The starting design was a 65-residue helical minibinder that laid two helices against a bacterial zinc/iron-chelating domain-containing protein.

Target sequence: MPSTWYLYCCCRIVRYVDINSPSTWTNYREGLCDNCTAKCCQMSCDVTLDDLVRLELIDQFEADEEKPKNIAKRLKKEGYIEHFNIRNTIFTLQRMANRDCVFLDSKTRKCTVYDKRPTSCQTYPEQFSSRKNFCPYERKR

Starting binder sequence: PSLNEIEEKLFDAMVEFEIRNRDPQGERELDILEKRFDRIVKSGDKRGAEELYREFLAAEKKYLQ

Structure prediction before any mutation:
């Protein structure tokens, strides 16, 4: 069958991207995020108090005056964090059942707080990547 | 388990207890347990954290049905 032969002769194996397999990742370059499915937003995202202020989840007064444990309790109840490391004062942003970050719009695959992203997101994948300068880029269809 | 791991489990359980509990006596017991938790975090008392975790599980069984 010509269609089958065409698949073998012109076959491009559709690349799969696995957030747990850095060997499937792409060398990052500016502009990749424009048409990406945002698989990196399914990875855990650790943030600091300063990041919480930038995200406008707390104001600077609360960051300065409230016990971090109480901040974490409130944000966990409100659905913004899924984990709190009390000794290091590190918060993990909530992921939804499909593993998307709470701030990722599932339809557009765009971060709703892109301009005020935590430091870890702003510097990814130059920093905070298990394969430096590589990210799990996946083209939108 | 490390002290940090026990503390994180305790924190998560305390938040869940606060959300689910409807008994005023459960609230008072949670307050007592939370004050002990704060002292354990300050002192790094792993044995005390393990004991507190067992007491918290007993409180959960008593109040969360």
């Amino acid at each position: 069958m010509p269609s089958t032969w065409y698949l073998y002769c012109c076959c491009r194996i559709v690349r799969y991207v696995d957030i747990n397999s850095p060997s499937t990742w792409t060398n990052y370059r500016e502009g990749l995020c424009d048409n990406c499915t945002a698989k990196c937003c399914q990875m855990s995202c650790d943030v600091t108090l300063d990041d919480l202020v930038r995200l406008e989840l707390i104001d600077q007064f609360e960051a300065d005056e409230e016990k971090p444990k109480n901040i974490a309790k409130r944000l966990k109840k409100e659905g913004y964090i899924e984990h709190f490391n009390i000794r290091n004062t590190i918060f993990t942003l909530q992921r939804m059942a499909n593993r998307d970050c709470v701030f990722l719009d599932s339809k557009t695959r765009k971060c709703t707080v892109y301009d005020k992203r935590p430091t870890s997101c702003q510097t990814y994948p130059e920093q905070f990547s298990s394969r430096k300068n590589f990210c799990p880029y996946e083209r939108k269809r | 388990p490390s002290l940090n791991e026990i503390e994180e489990k305790l924190f998560d359980a305390m938040v869940e207890f606060e959300i689910r509990n409807r008994d005023p006596q459960g609230e008072r017991e949670l307050d007592i347990l939370e004050k002990r938790f704060d002292r354990i975090v300050k002192s790094g008392d792993k044995r005390g954290a393990e004991e507190l975790y067992r007491e918290f599980l007993a409180a959960e069984k008593k109040y969360l049905q």

All structures and all effects of sequence changes described here were inferred from computational predictions, not measured.

The site on the target consisted of a lysine-rich helix, a short strand and the loop after it. On the binder's first helix, Phe11 nestled among the target's Lys69, Ala72, Lys73 and Phe84, while Val15 and Ile19 rested against lysines farther along. Three acidic residues on the same helix formed salt bridges: Glu7 with target Arg87, Asp12 with target Lys76, and Glu18 with target Lys73 and Lys77. Binder Glu8 made a hydrogen bond to target His83.

From the binder's second helix, Glu34 and Asp38 paired with target Lys73 and Lys69, respectively, and Phe37 and Val41 leaned on target Ile86. Each mutant was made from the best design so far, called the parent sequence, which at first was this starting design.

With p.Glu7Trp, computed binding went down. The glutamate on the binder's first helix had paired with Arg87 in the target's loop, and tryptophan offered a large neutral ring in place of that negative charge. The mutant could not be placed on the target with confidence, so the lost salt bridge was a likely explanation, though an unconfirmed one.

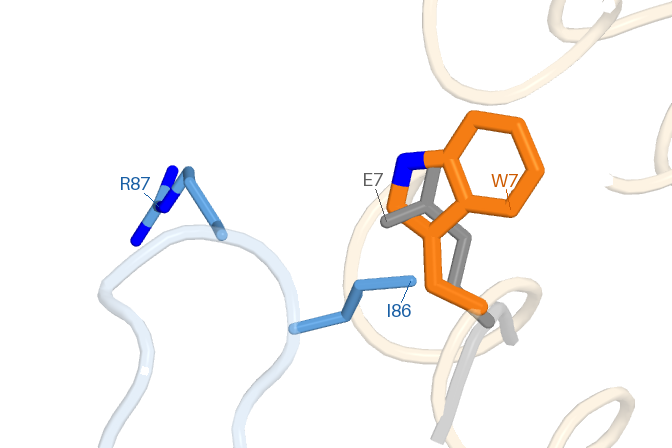
The p.Glu7Trp edit, with the old side chain in gray, the new one in orange, and target residues Ile86 and Arg87 in blue. In every panel, a dashed line is a polar contact in that particular model; some don't hold up in repeat predictions, and the text doesn't count them.

The double edit p.Glu7Gly + p.Glu18Gln was predicted to weaken binding. It removed two charges from the first helix, one facing target Arg87 and the other shared by target Lys73 and Lys77. Glycine also tends to destabilize helices. No reliable pose emerged, and the effects of the two edits could not be separated.

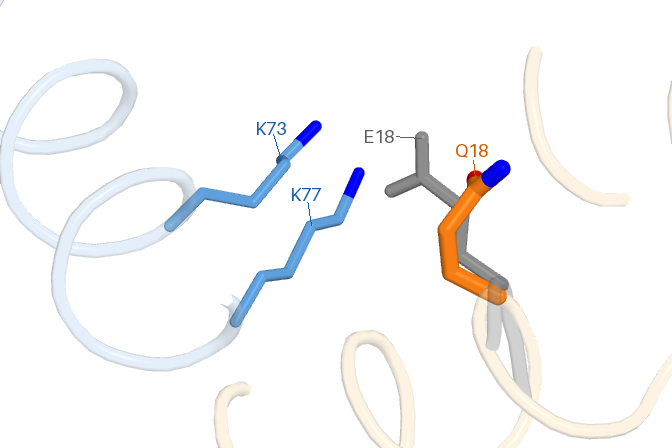
The p.Glu18Gln edit near target Lys73 and Lys77, with the mutant laid onto the parent's pose.

For p.Leu3Asp, the predicted effect was negative. Binder Leu3, near the start of the first helix, had only grazed target Arg87. An acid might have seemed a good neighbor for that arginine, but the mutant's placement was uncertain, and so faint an original contact did not explain the loss.

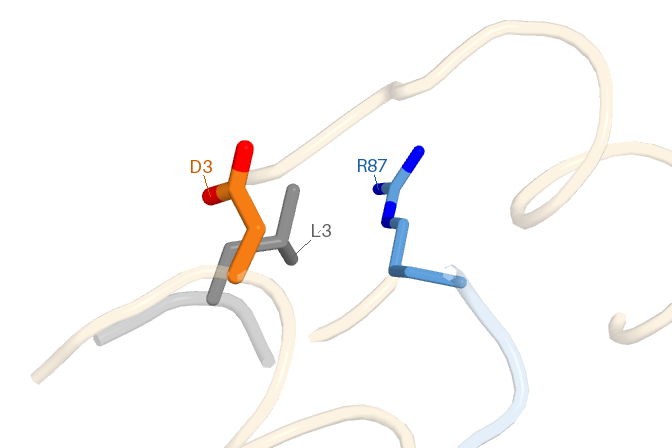
The p.Leu3Asp edit beside target Arg87.

Predicted affinity was lower with p.Glu18Ile. The binder's glutamate had bridged target Lys73 and Lys77 at once. Isoleucine can lie against the hydrocarbon stem of a lysine but cannot pair with its charged tip, which may have been the problem, although there was no dependable pose in which to check.

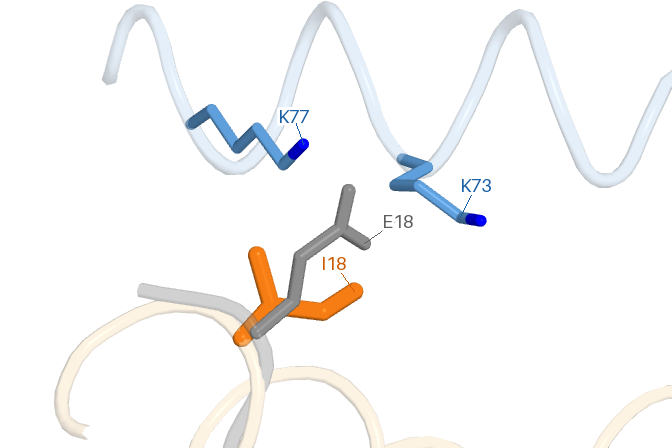
The p.Glu18Ile edit, overlaid on the parent's pose, with target Lys73 and Lys77.

Combining p.Asn4Thr + p.Asp38Gln gave a predicted loss. Binder Asn4 had made only glancing contact with target Asn85 and Arg87, whereas Asp38, on the second helix, had formed a salt bridge with target Lys69. Neutralizing that acid was a plausible cause, but the binding mode was unresolved and either edit could have contributed.

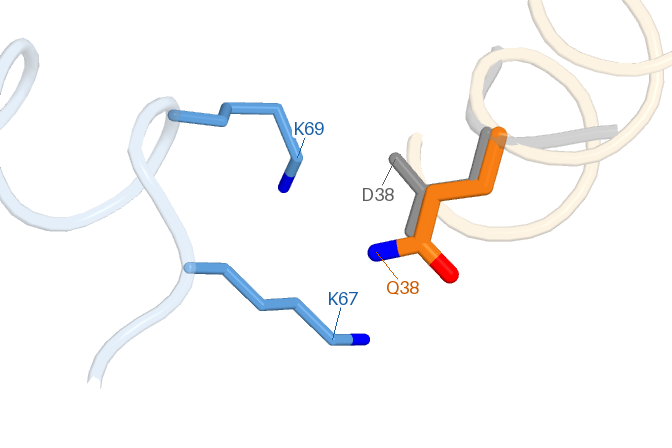
The p.Asp38Gln edit near target Lys67 and Lys69, superimposed on the parent's pose.

The edit p.Glu7Leu lowered computed binding. Leucine is comfortable in a helix and much smaller than tryptophan, yet it too left the binder without a well-defined position. What the replacements at position 7 had in common was the absence of a charge to offer target Arg87.

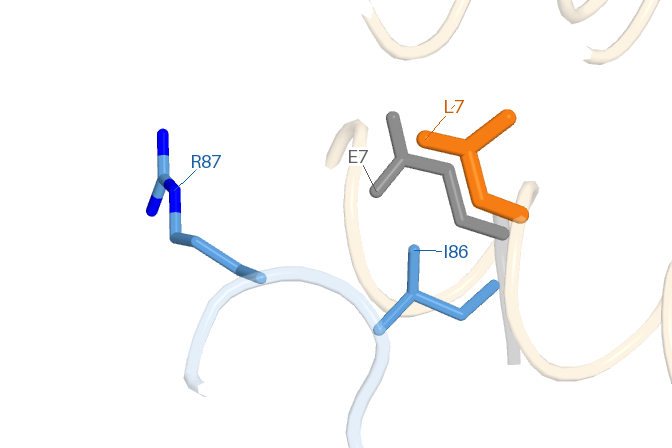
The p.Glu7Leu edit with target Ile86 and Arg87.

With p.Glu8Met, computed binding went up sharply. Binder Glu8, on the first helix, had rested against target His83 and hydrogen-bonded to it. Methionine lay against Asn85 on the same target strand instead, and His83 gained a hydrogen bond from binder Asp12. The flexible, nonpolar side chain may have fitted the strand better while the histidine still had a polar partner, a reminder that an existing hydrogen bond is not always the best use of a position. This mutant became the parent sequence.

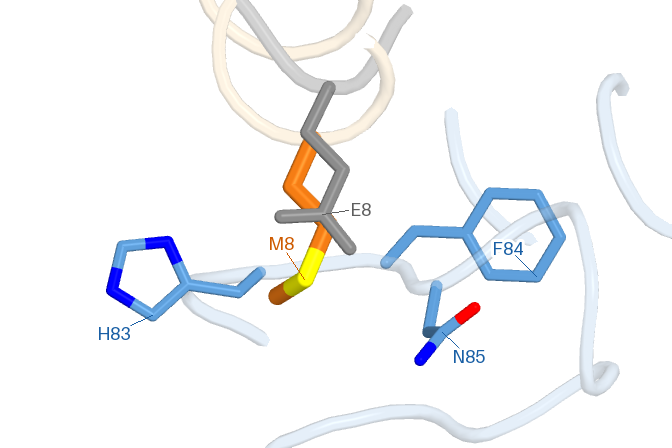
The p.Glu8Met edit alongside target His83, Phe84 and Asn85.

A large predicted loss followed p.Phe11Asp. The binder's phenylalanine had sat in the middle of the interface, touching Lys69, Ala72 and Lys73 on the target's helix and Phe84 on its strand. With aspartate, no trustworthy pose was found. Despite the nearby positive charges, this spot appeared to call for a nonpolar surface that a short acid could not supply.

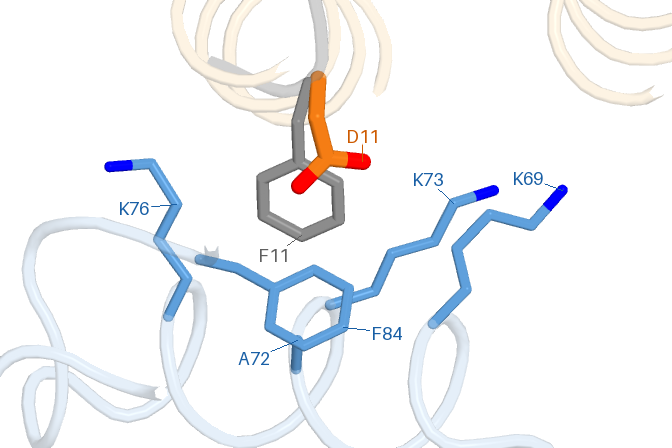
The p.Phe11Asp edit, laid onto the parent's pose, among target Lys69, Ala72, Lys73, Lys76 and Phe84.

The edit p.Ala13Ile was predicted to strengthen binding. Neither alanine nor isoleucine at this first-helix position made consistent contact with the target, so the contacts did not account for the gain. An effect within the binder itself was one possibility. Ile13 joined Met8 in the parent sequence.

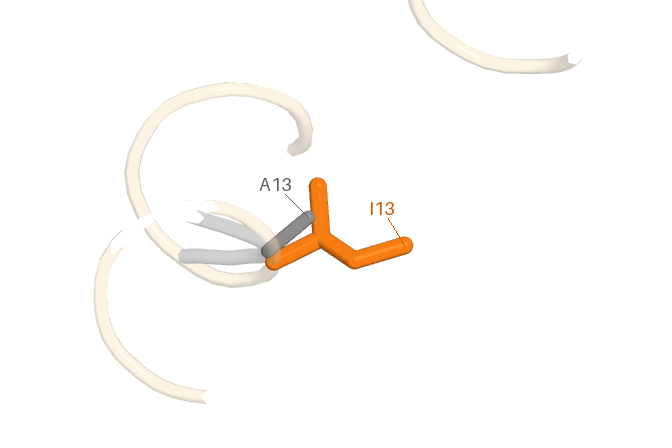
The p.Ala13Ile edit, with no target residue close enough to be drawn.

Predicted affinity was much lower for p.Leu3Ser + p.Asn4Ala. In the current parent sequence, binder Asn4 formed a hydrogen bond to target Asn85, a residue that alanine only brushed. Serine at position 3 skimmed target Arg87 much as leucine had, and binder Glu7 lost its packing against target Ile86. This end of the helix seemed to have loosened its hold, though neither edit could be blamed alone.

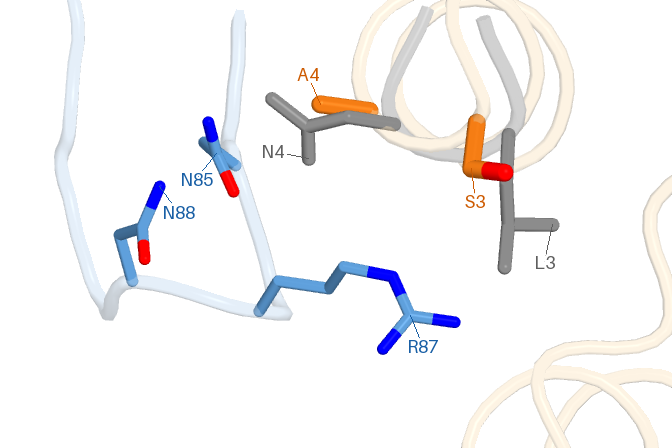
The p.Leu3Ser + p.Asn4Ala edits near target Asn85, Arg87 and Asn88.

The predicted effect of p.Asn4Trp was strongly negative. For all its size, tryptophan hardly touched target Asn85, and the hydrogen bond was gone. With a small and a large replacement both lacking that bond, the likeliest reading was that binder position 4 depended on a well-placed polar group.

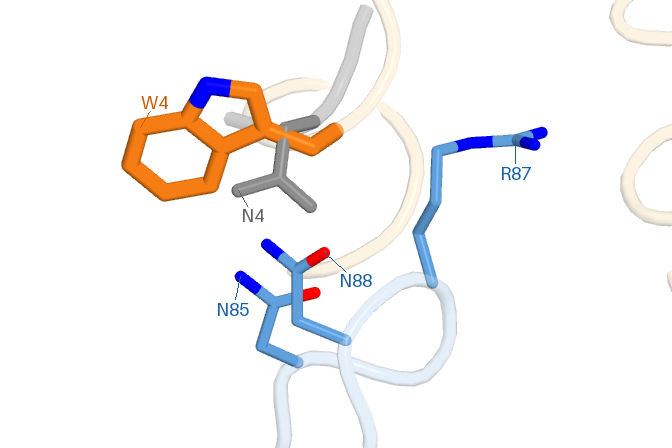
The p.Asn4Trp edit with target Asn85, Arg87 and Asn88.

Computed binding fell steeply with p.Glu18Gly. Binder Glu18 had made salt bridges to target Lys73 and Lys77 and had also lain along Lys77. Glycine could do neither, and the mutant's pose was uncertain. A floppier helix may have added to the cost, but the earlier isoleucine result suggested that the charge itself mattered.

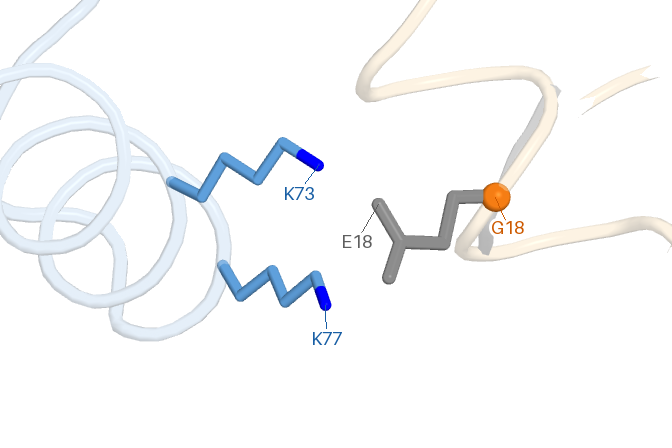
The p.Glu18Gly edit near target Lys73 and Lys77, overlaid on the parent's pose.

The pair p.Phe11Tyr + p.Glu34Lys was predicted to weaken binding greatly. Tyrosine added a hydroxyl to the ring tucked between the target's helix and strand. On the binder's second helix, Glu34 had by now been pairing with both target Lys69 and Lys73, and a lysine there would be expected to repel them. Either change could have been disruptive, and no reliable complex was available to tell them apart.

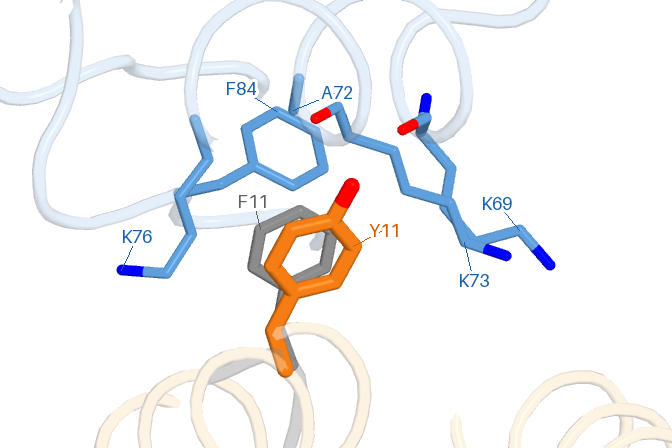
The p.Phe11Tyr edit, superimposed on the parent's pose, with target Lys69, Ala72, Lys73, Lys76 and Phe84.

With p.Phe11Ser, predicted affinity was far lower. Small, polar serine could hardly cover the target surface that the ring had spanned, from Lys69, Ala72 and Lys73 across to Phe84, and the binder had no clear placement. Because serine is neutral, the result suggested that aspartate's earlier trouble went beyond its charge.

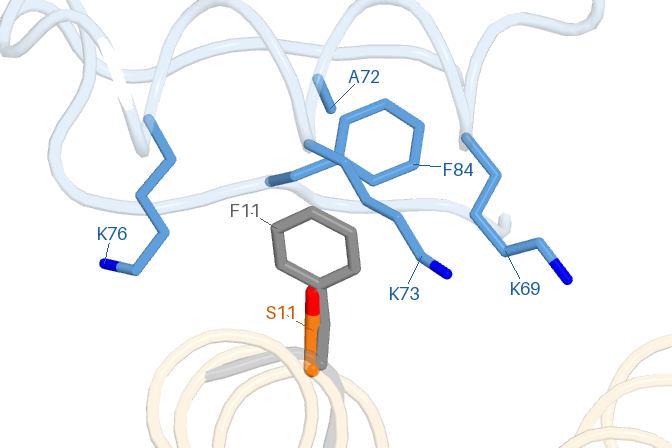
The p.Phe11Ser edit among target Lys69, Ala72, Lys73, Lys76 and Phe84, laid onto the parent's pose.

The combination p.Phe17Leu + p.Asp31Asn brought a predicted gain. Neither position 17 on the binder's first helix nor position 31 on its second touched the target steadily, before or after. New packing appeared elsewhere, between binder Val15 and target Lys77 and between binder Glu18 and target Lys73. The first helix may have settled more closely against the lysines, although which edit was responsible remained unknown. Both were carried into the parent sequence.

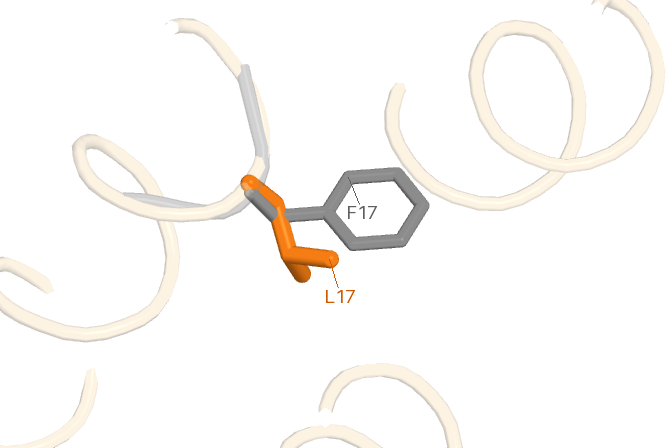
The p.Phe17Leu edit, with no target residue near enough to appear.

Computed binding dropped sharply for p.Glu7Leu + p.Met8Asn. Binder Glu7 had been resting on target Ile86 as well as pairing with Arg87, and binder Met8 had been lying against target Asn85. The mutant gave up both a charge and a long nonpolar side chain, and it could not be positioned reliably. Leucine at position 7 had already been unfavorable alone in the starting design, so the asparagine's share of the loss was unclear.

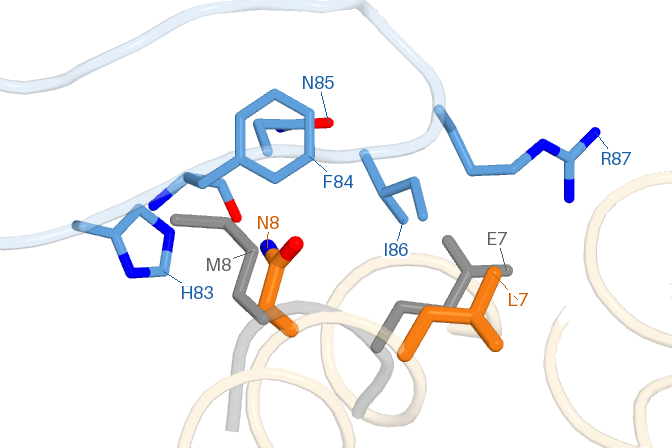
The p.Glu7Leu + p.Met8Asn edits along target His83, Phe84, Asn85, Ile86 and Arg87.

The edit p.Phe11Trp had a strongly negative predicted effect. Tryptophan kept the position aromatic, but its double ring may have been too bulky for the space framed by target Lys69, Ala72, Lys73 and Phe84. Without a dependable pose, that remained an inference. Together with the smaller replacements, it pointed to a need for both the shape and the nonpolar character of phenylalanine.

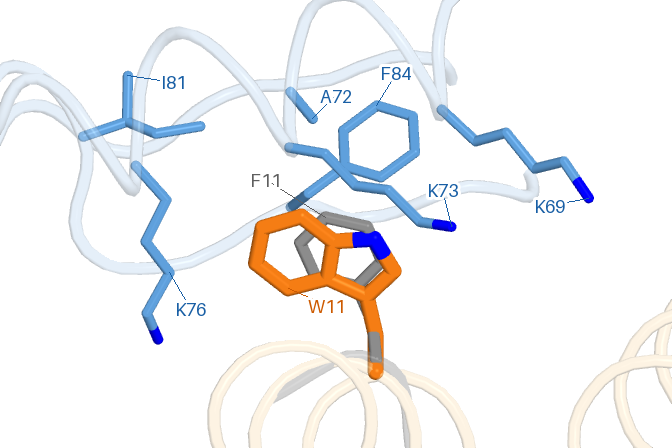
The p.Phe11Trp edit with target Lys69, Ala72, Lys73, Lys76, Ile81 and Phe84.

For p.Glu7Phe, the predicted loss was large. A phenyl ring could in principle lie against target Ile86 or stack on Arg87, the two residues the glutamate had contacted. No convincing arrangement emerged, however, which again suggested that the salt bridge was hard to replace.

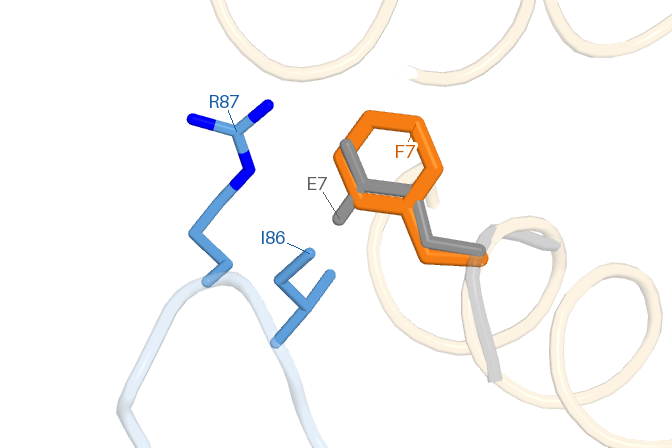
The p.Glu7Phe edit, overlaid on the parent's pose, beside target Ile86 and Arg87.

Predicted affinity was also much lower with p.Glu7Tyr. Tyrosine's hydroxyl can form hydrogen bonds, but it lacks the negative charge that glutamate had presented to target Arg87, and the binder's position was again uncertain. Adding polarity to the ring was apparently not enough.

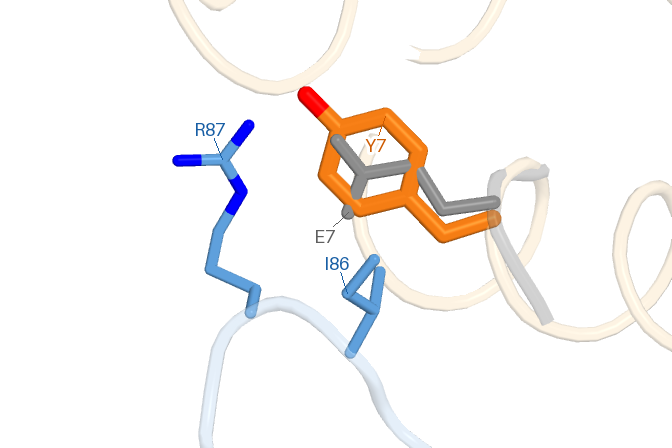
The p.Glu7Tyr edit next to target Ile86 and Arg87.

The best design overall carried p.Glu8Met + p.Ala13Ile + p.Phe17Leu + p.Asp31Asn. Its computed binding was far stronger than that of the starting design, and its interface was predicted with confidence. Of the four changed residues, only Met8 made steady contact with the target.

Final binder sequence: PSLNEIEMKLFDIMVELEIRNRDPQGERELNILEKRFDRIVKSGDKRGAEELYREFLAAEKKYLQ

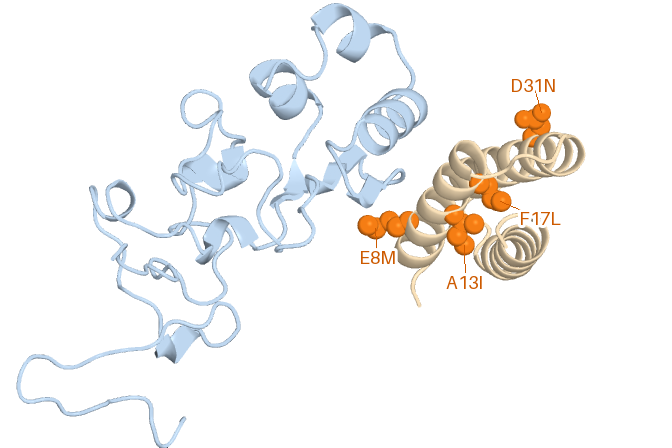
The whole final complex, with the target in pale blue, the binder in pale orange, and the side chains that differ from the start as orange spheres.

Against this target, the predictions favored a nonpolar center bordered by acids. Binder Phe11 filled the space between the target's helix and strand, while Glu7 met target Arg87 and Glu18 met target Lys73 and Lys77. Along the strand, the preferred binder residues were asparagine at position 4, to hydrogen-bond with target Asn85, and methionine at position 8, to lie against it. Away from the contact surface, Ile13 and the pairing of Leu17 with Asn31 were favored, presumably for indirect reasons.

Other binder positions followed the same pattern in the modelled complex, though none was tested alone. Met14, Val15, Ile19, Phe37 and Val41 supplied nonpolar surface for the target's lysines and Ile86. Asp12, Glu34 and Asp38 matched the lysines' charges, with Asp12 also reaching target His83.

The predictions argued against neutral residues at binder positions 7 and 18, against giving up the hydrogen bond at position 4, and against aspartate at position 3. A positive charge at position 34 looked unwise too, though it was tried only alongside another edit. At position 11, they disfavored both small polar side chains and a larger ring, leaving phenylalanine, flanked by the two glutamates, as the core to preserve.